# Reshaping a nanobody against an Arc family DNA-binding protein

The starting design is a 113-residue nanobody with no well-defined position on its target, an Arc family DNA-binding protein from Paracoccus. All structures and outcomes here are computational predictions, untested at the bench.

Target sequence: MHRDRRQWKVSTPMPRAQVNRESDRFMLRLPEGMRNRIRVAAEANNRSMNSEMVSALEEKYPSPRIDEAVCDAIRNIEVAIDGFSSSPPSVENAKIITSLEANLEALRAIAKQLSPTG

Starting nanobody: QVQLQESGGGLVQPGGSLRLSCAASGTLSDILGMGWYRQAPGKERELVASISRGGRIYYAESVEGRFTISRDNVKNTLYLQMNSLKPEDTAMYYCRDLIEESWGQGTQVTVSS

Co-folded model of the target and the binder:
């Protein structure tokens, strides 16, 4: 929901990522034992608990910028395949299309790992 | 896996308008990217418009300015508003999750006097 503005105690939407560590914060209640499990994992990964939690959340809720980059790449490959397919067949074009199709398949596999569906 | 169903096609005169709908069985906002494709007789399918989960939109040059892609996460529906239709827009239209390789039945759009 909306956060308040200059009256940050009450009603300001947080700006996008800033140098200020408090620019996008909230209180989180954890079930008993979970804080310690996160601490152990963070120590194993040689990072703060905050970094550990953010990493897990980014896995579950990837940044829209990453989503856009993946979708742009898929789109660009499909457009490129369409372009080469519109030309008369040639050995060179067939090899290019085959390579683009392989890249598309790999990119779709990566994209499925970014999707929260399933 | 989200299942998608196209509707809204029909016969219109040149200059007319149609709105295509794509109803989703799952949560539309969870899909990384969605697109509208079309296939005219004797031609290969082509991407017409796409929208990412973050809202970035692409249009093919042949439809830019005439078509508008949008989604309604409350109704769980993807739309393609098609204005100033031309005979060359005649095709079977499909919506698809950009990640998936399968195609639905599509909805026919015919622009003819």
């Amino acid at each position: 929901m909306h956060r308040d503005r200059r009256q940050w105690k009450v009603s300001t939407p947080m700006p996008r990522a800033q140098v200020n560590r408090e620019s996008d914060r909230f209180m989180l209640r954890l079930p008993e034992g979970m804080r310690n499990r996160i601490r152990v994992a963070a120590e194993a990964n040689n990072r703060s608990m905050n970094s550990e939690m953010v990493s897990a959340l980014e896995e579950k809720y990837p940044s829209p910028r990453i989503d856009e980059a993946v979708c742009d790449a898929i789109r660009n490959i499909e457009v490129a395949i369409d372009g080469f397919s519109s030309s008369p067949p040639s050995v060179e074009n067939a090899k290019i299309i085959t390579s683009l199709e392989a890249n598309l398949e790999a990119l779709r596999a990566i994209a499925k790992q970014l999707s929260p569906t399933g | 896996q989200v299942q998608l169903q196209e509707s809204g096609g029909g016969l219109v005169q040149p200059g007319g308008s149609l709105r295509l709908s794509c109803a989703a069985s799952g949560t539309l906002s969870d899909i990384l990217g969605m697109g509208w494709y079309r296939q005219a007789p004797g031609k290969e399918r082509e991407l017409v418009a796409s929208i990412s989960r973050g809202g970035r939109i692409y249009y093919a040059e042949s439809v830019e300015g005439r078509f508008t892609i949008s989604r309604d996460n409350v109704k769980n529906t993807l739309y393609l508003q098609m204005n100033s239709l031309k005979p060359e827009d005649t095709a079977m239209y499909y919506c698809r999750d950009l990640i998936e390789e399968s195609w639905g039945q599509g909805t026919q759009v015919t622009v003819s006097s």

Residues are numbered sequentially along each chain, not by an antibody scheme. Each variant mutates the incumbent, the best nanobody so far, and is compared with it.

## Methionine in place of Leu98

As a quick check, is methionine at 98 a gain, a loss or a wash? It is a predicted loss. This CDR3 mutation trades a branched hydrophobic side chain for a flexible one. Neither version docks convincingly, so contacts cannot explain the result, and the starting design stays.

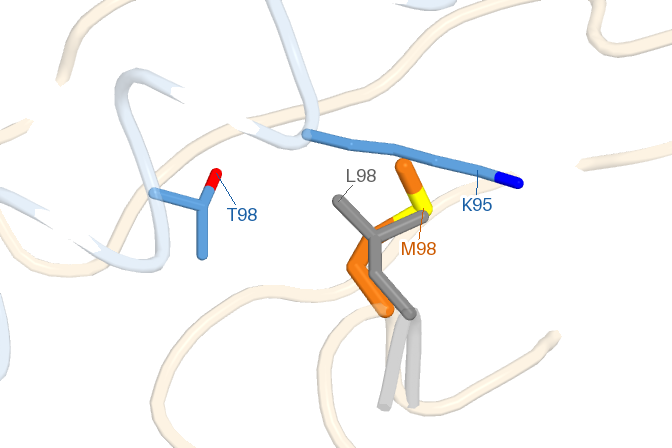
Methionine (orange) in place of Leu98 (gray) near target Lys95 and Thr98 (blue), with the old binder laid onto the new pose. Each close-up shows one of several predicted models, with close polar atoms joined by dashes; only those that persist from model to model count as bonds in the text.

## Asparagine in place of Asp30, tryptophan in place of Tyr58

How would these mutations change engagement with the target? They are predicted to weaken it. CDR1 loses a negative charge and CDR2 gains a larger ring, but the nanobody still has no dependable placement from which to read a cause. Both are dropped.

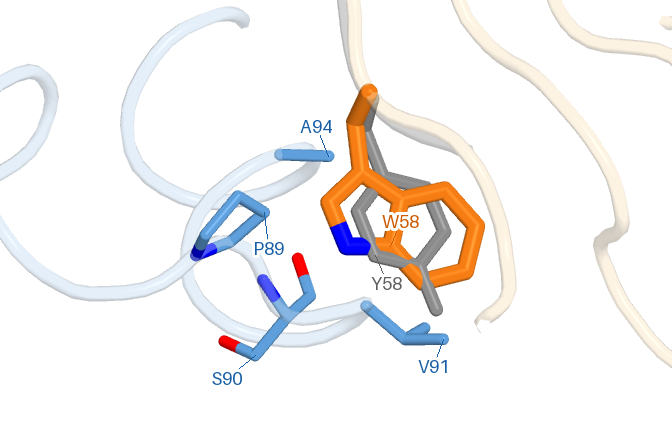
Tryptophan in place of Tyr58 near target Pro89, Val91 and Ala94, with the old binder laid onto the new pose.

## Glutamate in place of Arg53, phenylalanine in place of Tyr58

Is this variant better, worse or tied? It is computed to be worse. CDR2 has one charge reversed and a hydroxyl removed. With the docking still uncertain, neither mutation can be singled out, and neither is kept.

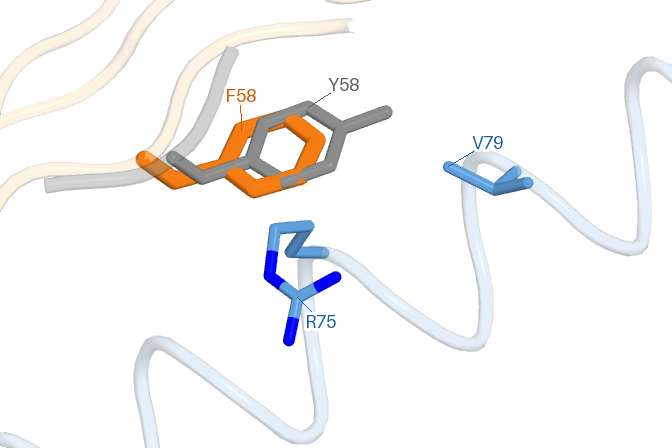
Phenylalanine in place of Tyr58, with target Arg75 and Val79.

## Leucine in place of Gly33

Does leucine at 33 bring a gain, a loss or a wash? It brings a large predicted gain and the first credible pose. Where CDR1 had no side chain, Leu33 now rests against Cys71 and Ile74 on a target helix. Covering this hydrophobic patch plausibly anchors the nanobody. The variant becomes the incumbent.

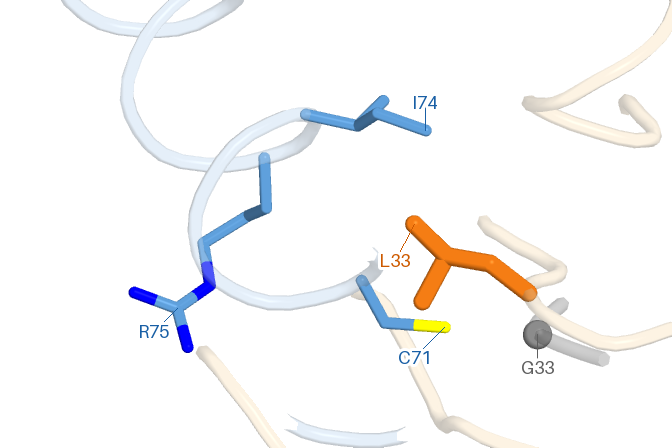
Leucine in place of Gly33, with target Cys71, Ile74 and Arg75.

## Tryptophan in place of Tyr58, methionine in place of Leu98

What does this pair do to engagement in the Leu33 design? It strengthens the predicted engagement, and both mutations carry forward. Trp58 lies against target Arg75 and Val79, as tyrosine did. Met98 retains a hydrogen bond from its backbone to target Arg108 and adds packing against target Glu78.

A broader ring and a longer side chain may fit more snugly, though their contributions cannot be separated. Both appeared in losing variants earlier, which suggests their value depends on having a settled pose.

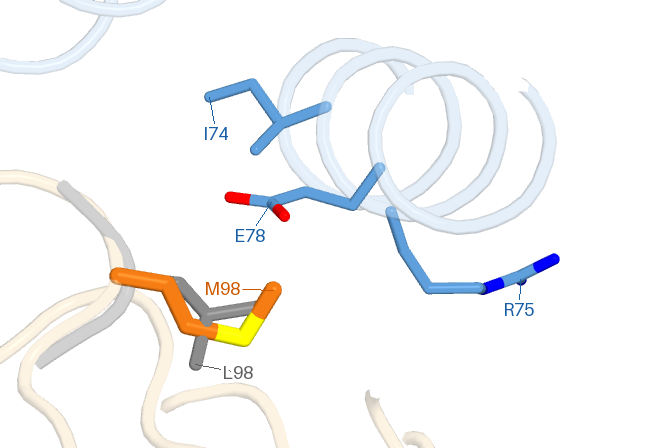
Methionine in place of Leu98, with target Ile74, Arg75 and Glu78.

## Tyrosine in place of Trp58, valine in place of Ile99

Does this variant come out better, worse or tied? The prediction is a tie, so the incumbent stands. Tyrosine keeps the contacts with target Arg75 and Val79, and valine, like isoleucine, meets target Ala111 and Lys112. The binder's Glu101 stops packing against target Arg108. Both mutated sites appear to tolerate a slightly smaller residue of the same kind.

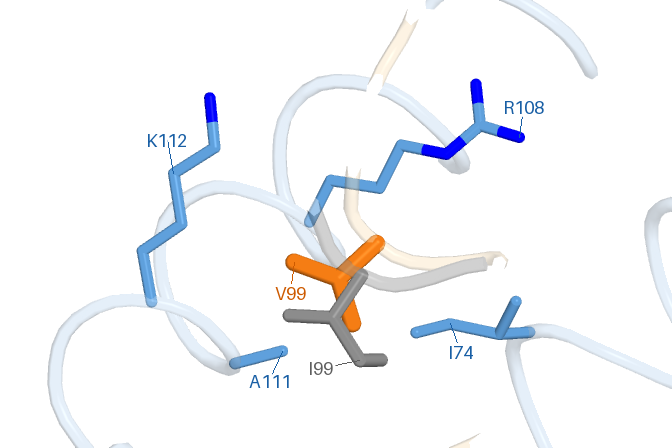
Valine in place of Ile99 near target Arg108, Ala111 and Lys112, with the old binder laid onto the new pose.

## Alanine in place of Arg96, tryptophan in place of Ile99

Are these CDR3 mutations a gain, a loss or a wash? They are a large predicted loss, leaving no reliable pose, and are discarded. Arg96 forms a salt bridge with target Glu78, despite lying near the like-charged target Arg108, and alanine cannot replace that bond. Tryptophan may also be too bulky where Ile99 meets target Ala111 and Lys112. Either mutation could be responsible.

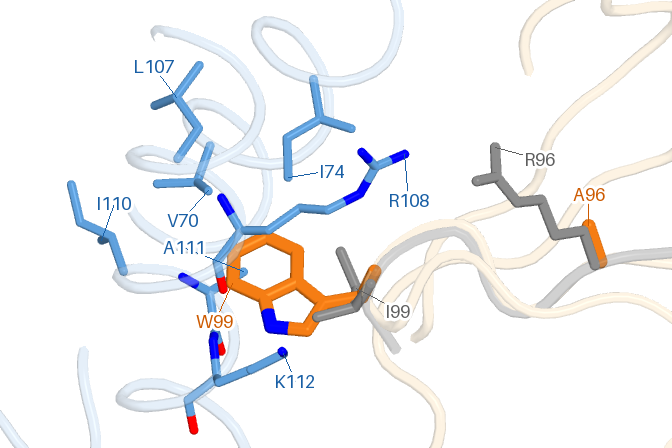
Tryptophan in place of Ile99 and alanine in place of Arg96 near target Ile74, Arg108, Ala111 and Lys112, with the variant laid onto the earlier pose.

## Asparagine in place of Asp30

How does this mutation alone affect engagement? Predicted engagement is essentially unchanged, and Asp30 stays. Aspartate rests against target Thr117, while asparagine hydrogen-bonds through its backbone to target Ser115. Both partners lie in the target's C-terminal tail, where the binder's negative charge seems dispensable.

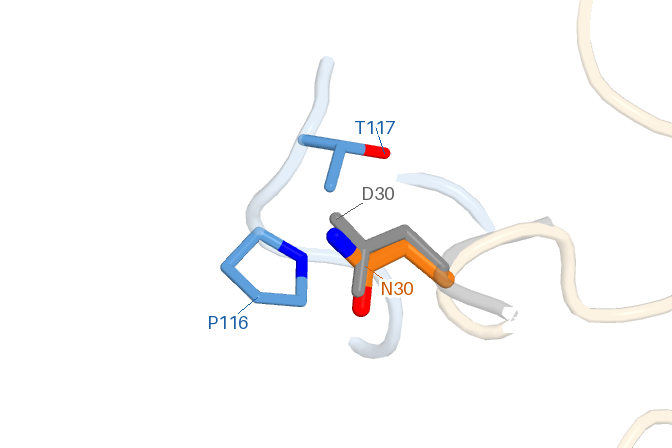
Asparagine in place of Asp30, with target Pro116 and Thr117.

## Valine in place of Leu32, asparagine in place of Leu33

Would this CDR1 variant be better, worse or tied? It is modelled as worse and is set aside. In the incumbent, Leu32 packs against target Asp67, Cys71 and Ala111, while Leu33 covers Cys71 and Ile74.

The variant docks differently. Val32 meets target Thr98, and Asn33 hydrogen-bonds to that threonine and to the backbone of target Ala94, against which it also packs. A shorter residue beside a polar one probably suits the original hydrophobic patch poorly.

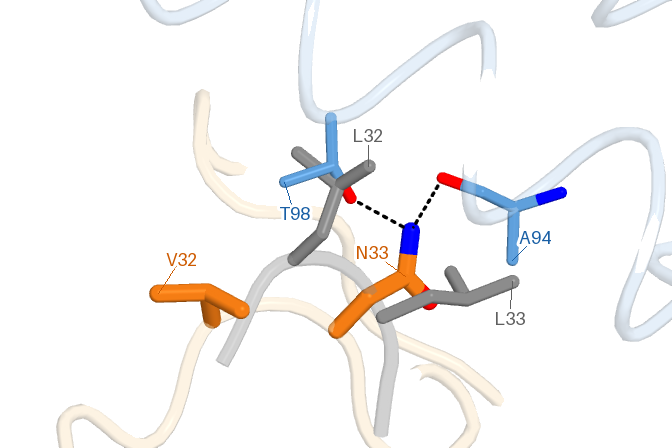
Asparagine in place of Leu33 and valine in place of Leu32 near target Ala94 and Thr98, with the old binder laid onto the new pose.

## Methionine in place of Leu33, leucine in place of Gly54

Is this combination a gain, a loss or a wash? It is a predicted loss, so the incumbent remains. The pose shifts, with Met33 lying against target Pro89 and Ala94 instead of Cys71 and Ile74. In CDR2, Gly54 only grazes target Glu68, whereas Leu54 packs against the target's Glu101 and hydrogen-bonds to it through the binder backbone. Leucine's shape may matter at 33, or position 54 may lack room in the original pose.

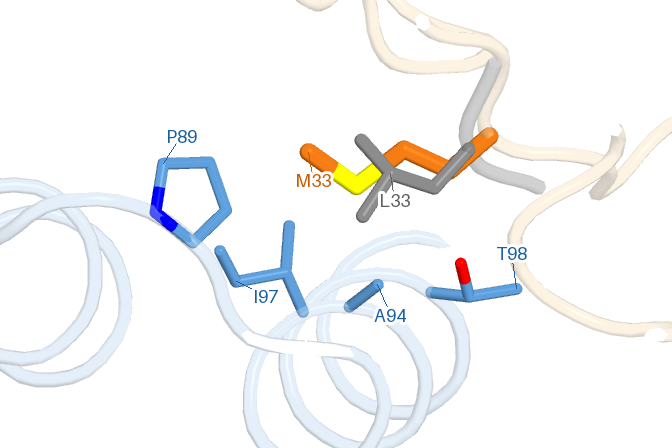
Methionine in place of Leu33 near target Pro89, Ala94 and Ile97, with the old binder laid onto the new pose.

## Arginine in place of Glu100, glycine in place of Glu101

How would these CDR3 mutations alter engagement? They are predicted to strengthen it, making this the incumbent. Arg100 keeps glutamate's packing against target Lys112 and adds a hydrogen bond to that residue's backbone. Arginine's reach and hydrogen-bond donors plausibly suit the carbonyls exposed near the end of this helix.

Gly101 has no lasting contact, giving up glutamate's packing and salt bridge with target Arg108. The pair improves despite that sacrifice, but neither mutation can claim the credit alone.

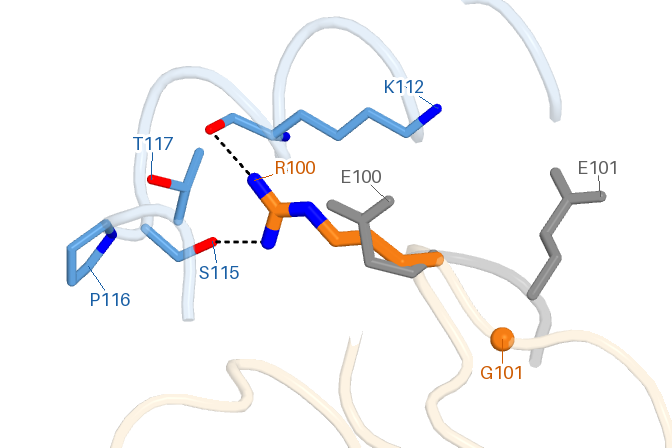
Arginine in place of Glu100 and glycine in place of Glu101 near target Lys112, Ser115 and Pro116, with the old binder laid onto the new pose.

## Tyrosine in place of Leu32, valine in place of Leu33

Is the resulting variant better, worse or tied? It is predicted to be far worse and is dropped. The two leucines enclose target Cys71, and with both replaced no convincing pose remains. Tyrosine may crowd the space by target Asp67 and Ala111, while valine may fall short of Ile74.

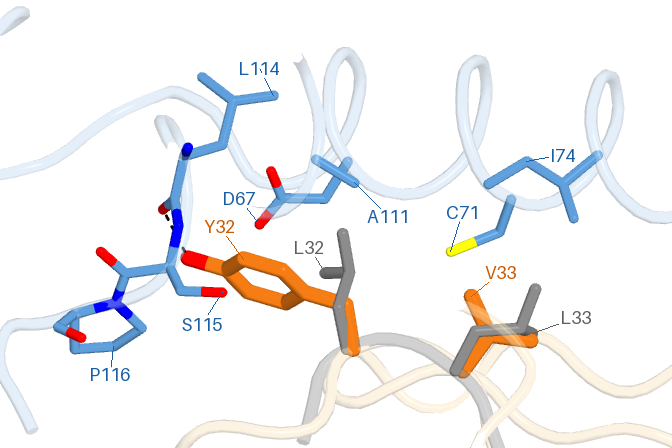
Tyrosine in place of Leu32 and valine in place of Leu33, with target Asp67, Cys71, Ile74 and Ala111.

## Tyrosine in place of Asp30

Is an aromatic ring at 30 a gain, a loss or a wash? It is a predicted wash and is not adopted. In this incumbent Asp30 only brushes target Ser115, and tyrosine does little more against Ser115 and Pro116. Together with the asparagine result, this suggests a permissive position at the rim of the interface.

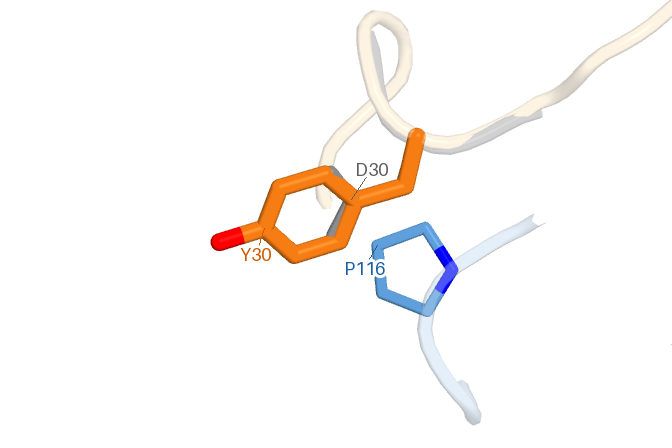
Tyrosine in place of Asp30, with target Pro116.

## Tyrosine in place of Leu33, valine in place of Arg96

What happens to engagement with these two mutations? It weakens sharply in the prediction, the pose becomes uncertain, and the incumbent holds. Tyrosine may overfill Leu33's place on target Cys71 and Ile74, while valine cannot make Arg96's salt bridge to target Glu78. Both variants lacking Arg96 fare badly, which points to that bridge, although each carries a second mutation.

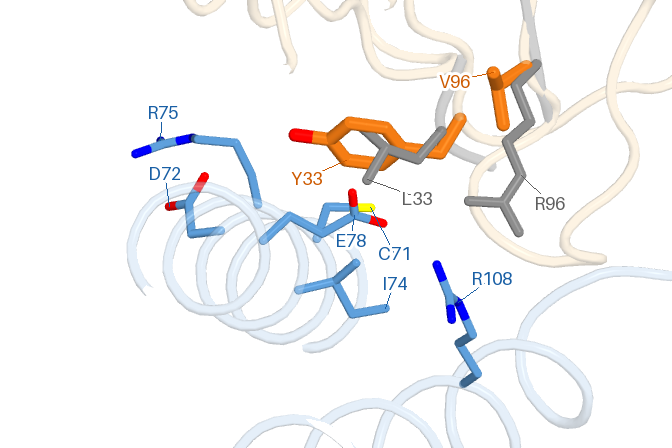
Tyrosine in place of Leu33 and valine in place of Arg96 near target Cys71, Ile74 and Glu78, with the variant laid onto the earlier pose.

## Proline in place of Thr27

Does proline at 27 make the design better, worse or tied? The computed result is a tie, and Thr27 stays. Neither residue holds a steady contact from this part of CDR1. Elsewhere, the binder's Met98 picks up packing against target Arg75, without evident benefit.

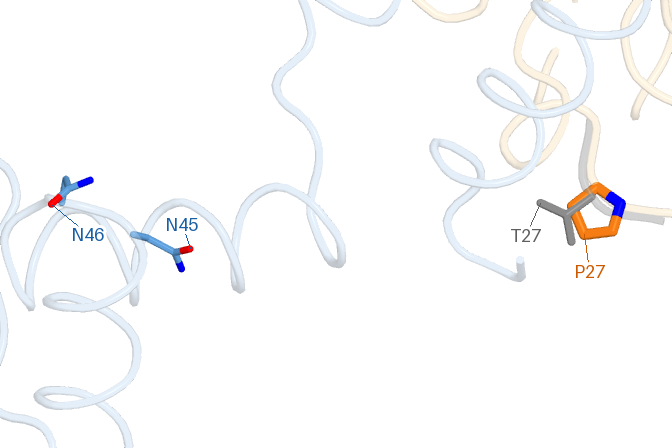
Proline in place of Thr27, with target Asn45 and Asn46.

## Tyrosine in place of Trp58, glutamate in place of Arg100

Are these two reversions a gain, a loss or a wash? They are a predicted loss, and neither is kept. Tyr58 still meets target Arg75 and Val79. Glu100 still packs against target Lys112 but loses the hydrogen bond to its backbone. Because tyrosine appeared in an earlier tie, losing arginine is the likelier cause, though this variant does not isolate it.

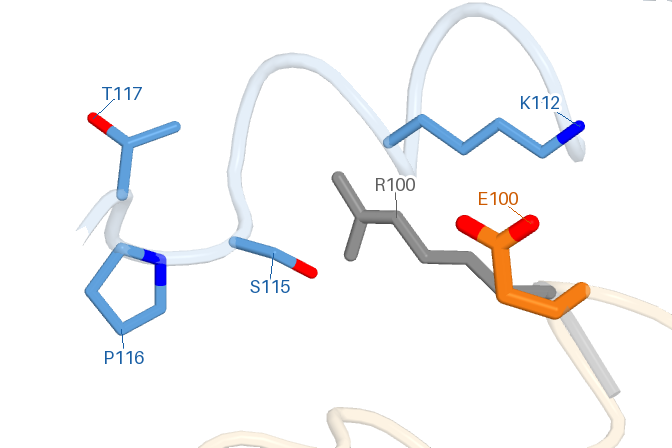
Glutamate in place of Arg100, with target Lys112, Ser115 and Pro116.

## What this target wants from a binder

The best design carries Leu33, Trp58, Met98, Arg100 and Gly101. It is predicted to be far better than the start, with moderate confidence in its modelled interface.

Final nanobody: QVQLQESGGGLVQPGGSLRLSCAASGTLSDILLMGWYRQAPGKERELVASISRGGRIWYAESVEGRFTISRDNVKNTLYLQMNSLKPEDTAMYYCRDMIRGSWGQGTQVTVSS

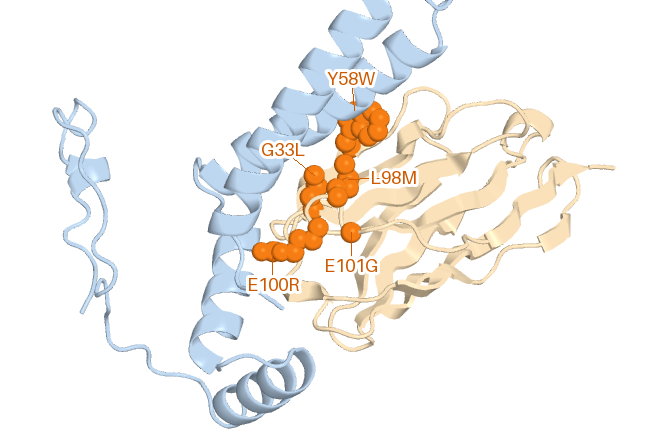
The final complex, with the target pale blue, the binder pale orange and side chains that differ from the start as orange spheres.

The predictions favor leucines at binder positions 32 and 33, covering the helical patch formed by target Cys71, Ile74 and Ala111. Leu33 has the clearest support, since it alone establishes the pose. They also favor an aromatic residue at 58 over target Arg75 and Val79, methionine at 98 against target Glu78, and a modest branched side chain at 99. Arginine appears to suit both 96, paired with target Glu78, and 100, reaching the backbone of target Lys112.

Polar contacts surround this core in the model, though none is probed in isolation. In CDR2, Arg53 forms a salt bridge with target Asp67 despite nearby Arg65, Arg56 pairs with target Glu68 and Asp72, and Ser52 hydrogen-bonds to Glu68. From the framework, Tyr37 hydrogen-bonds to target Glu78, and the backbone of Leu47 to target Asp82.

Binder positions 27 and 30 look tolerant, and 101 can do without a side chain. Judging from paired mutations, the predictions argue against replacing either CDR1 leucine, removing the arginines at 96 or 100, or adding bulk at 54 or 99.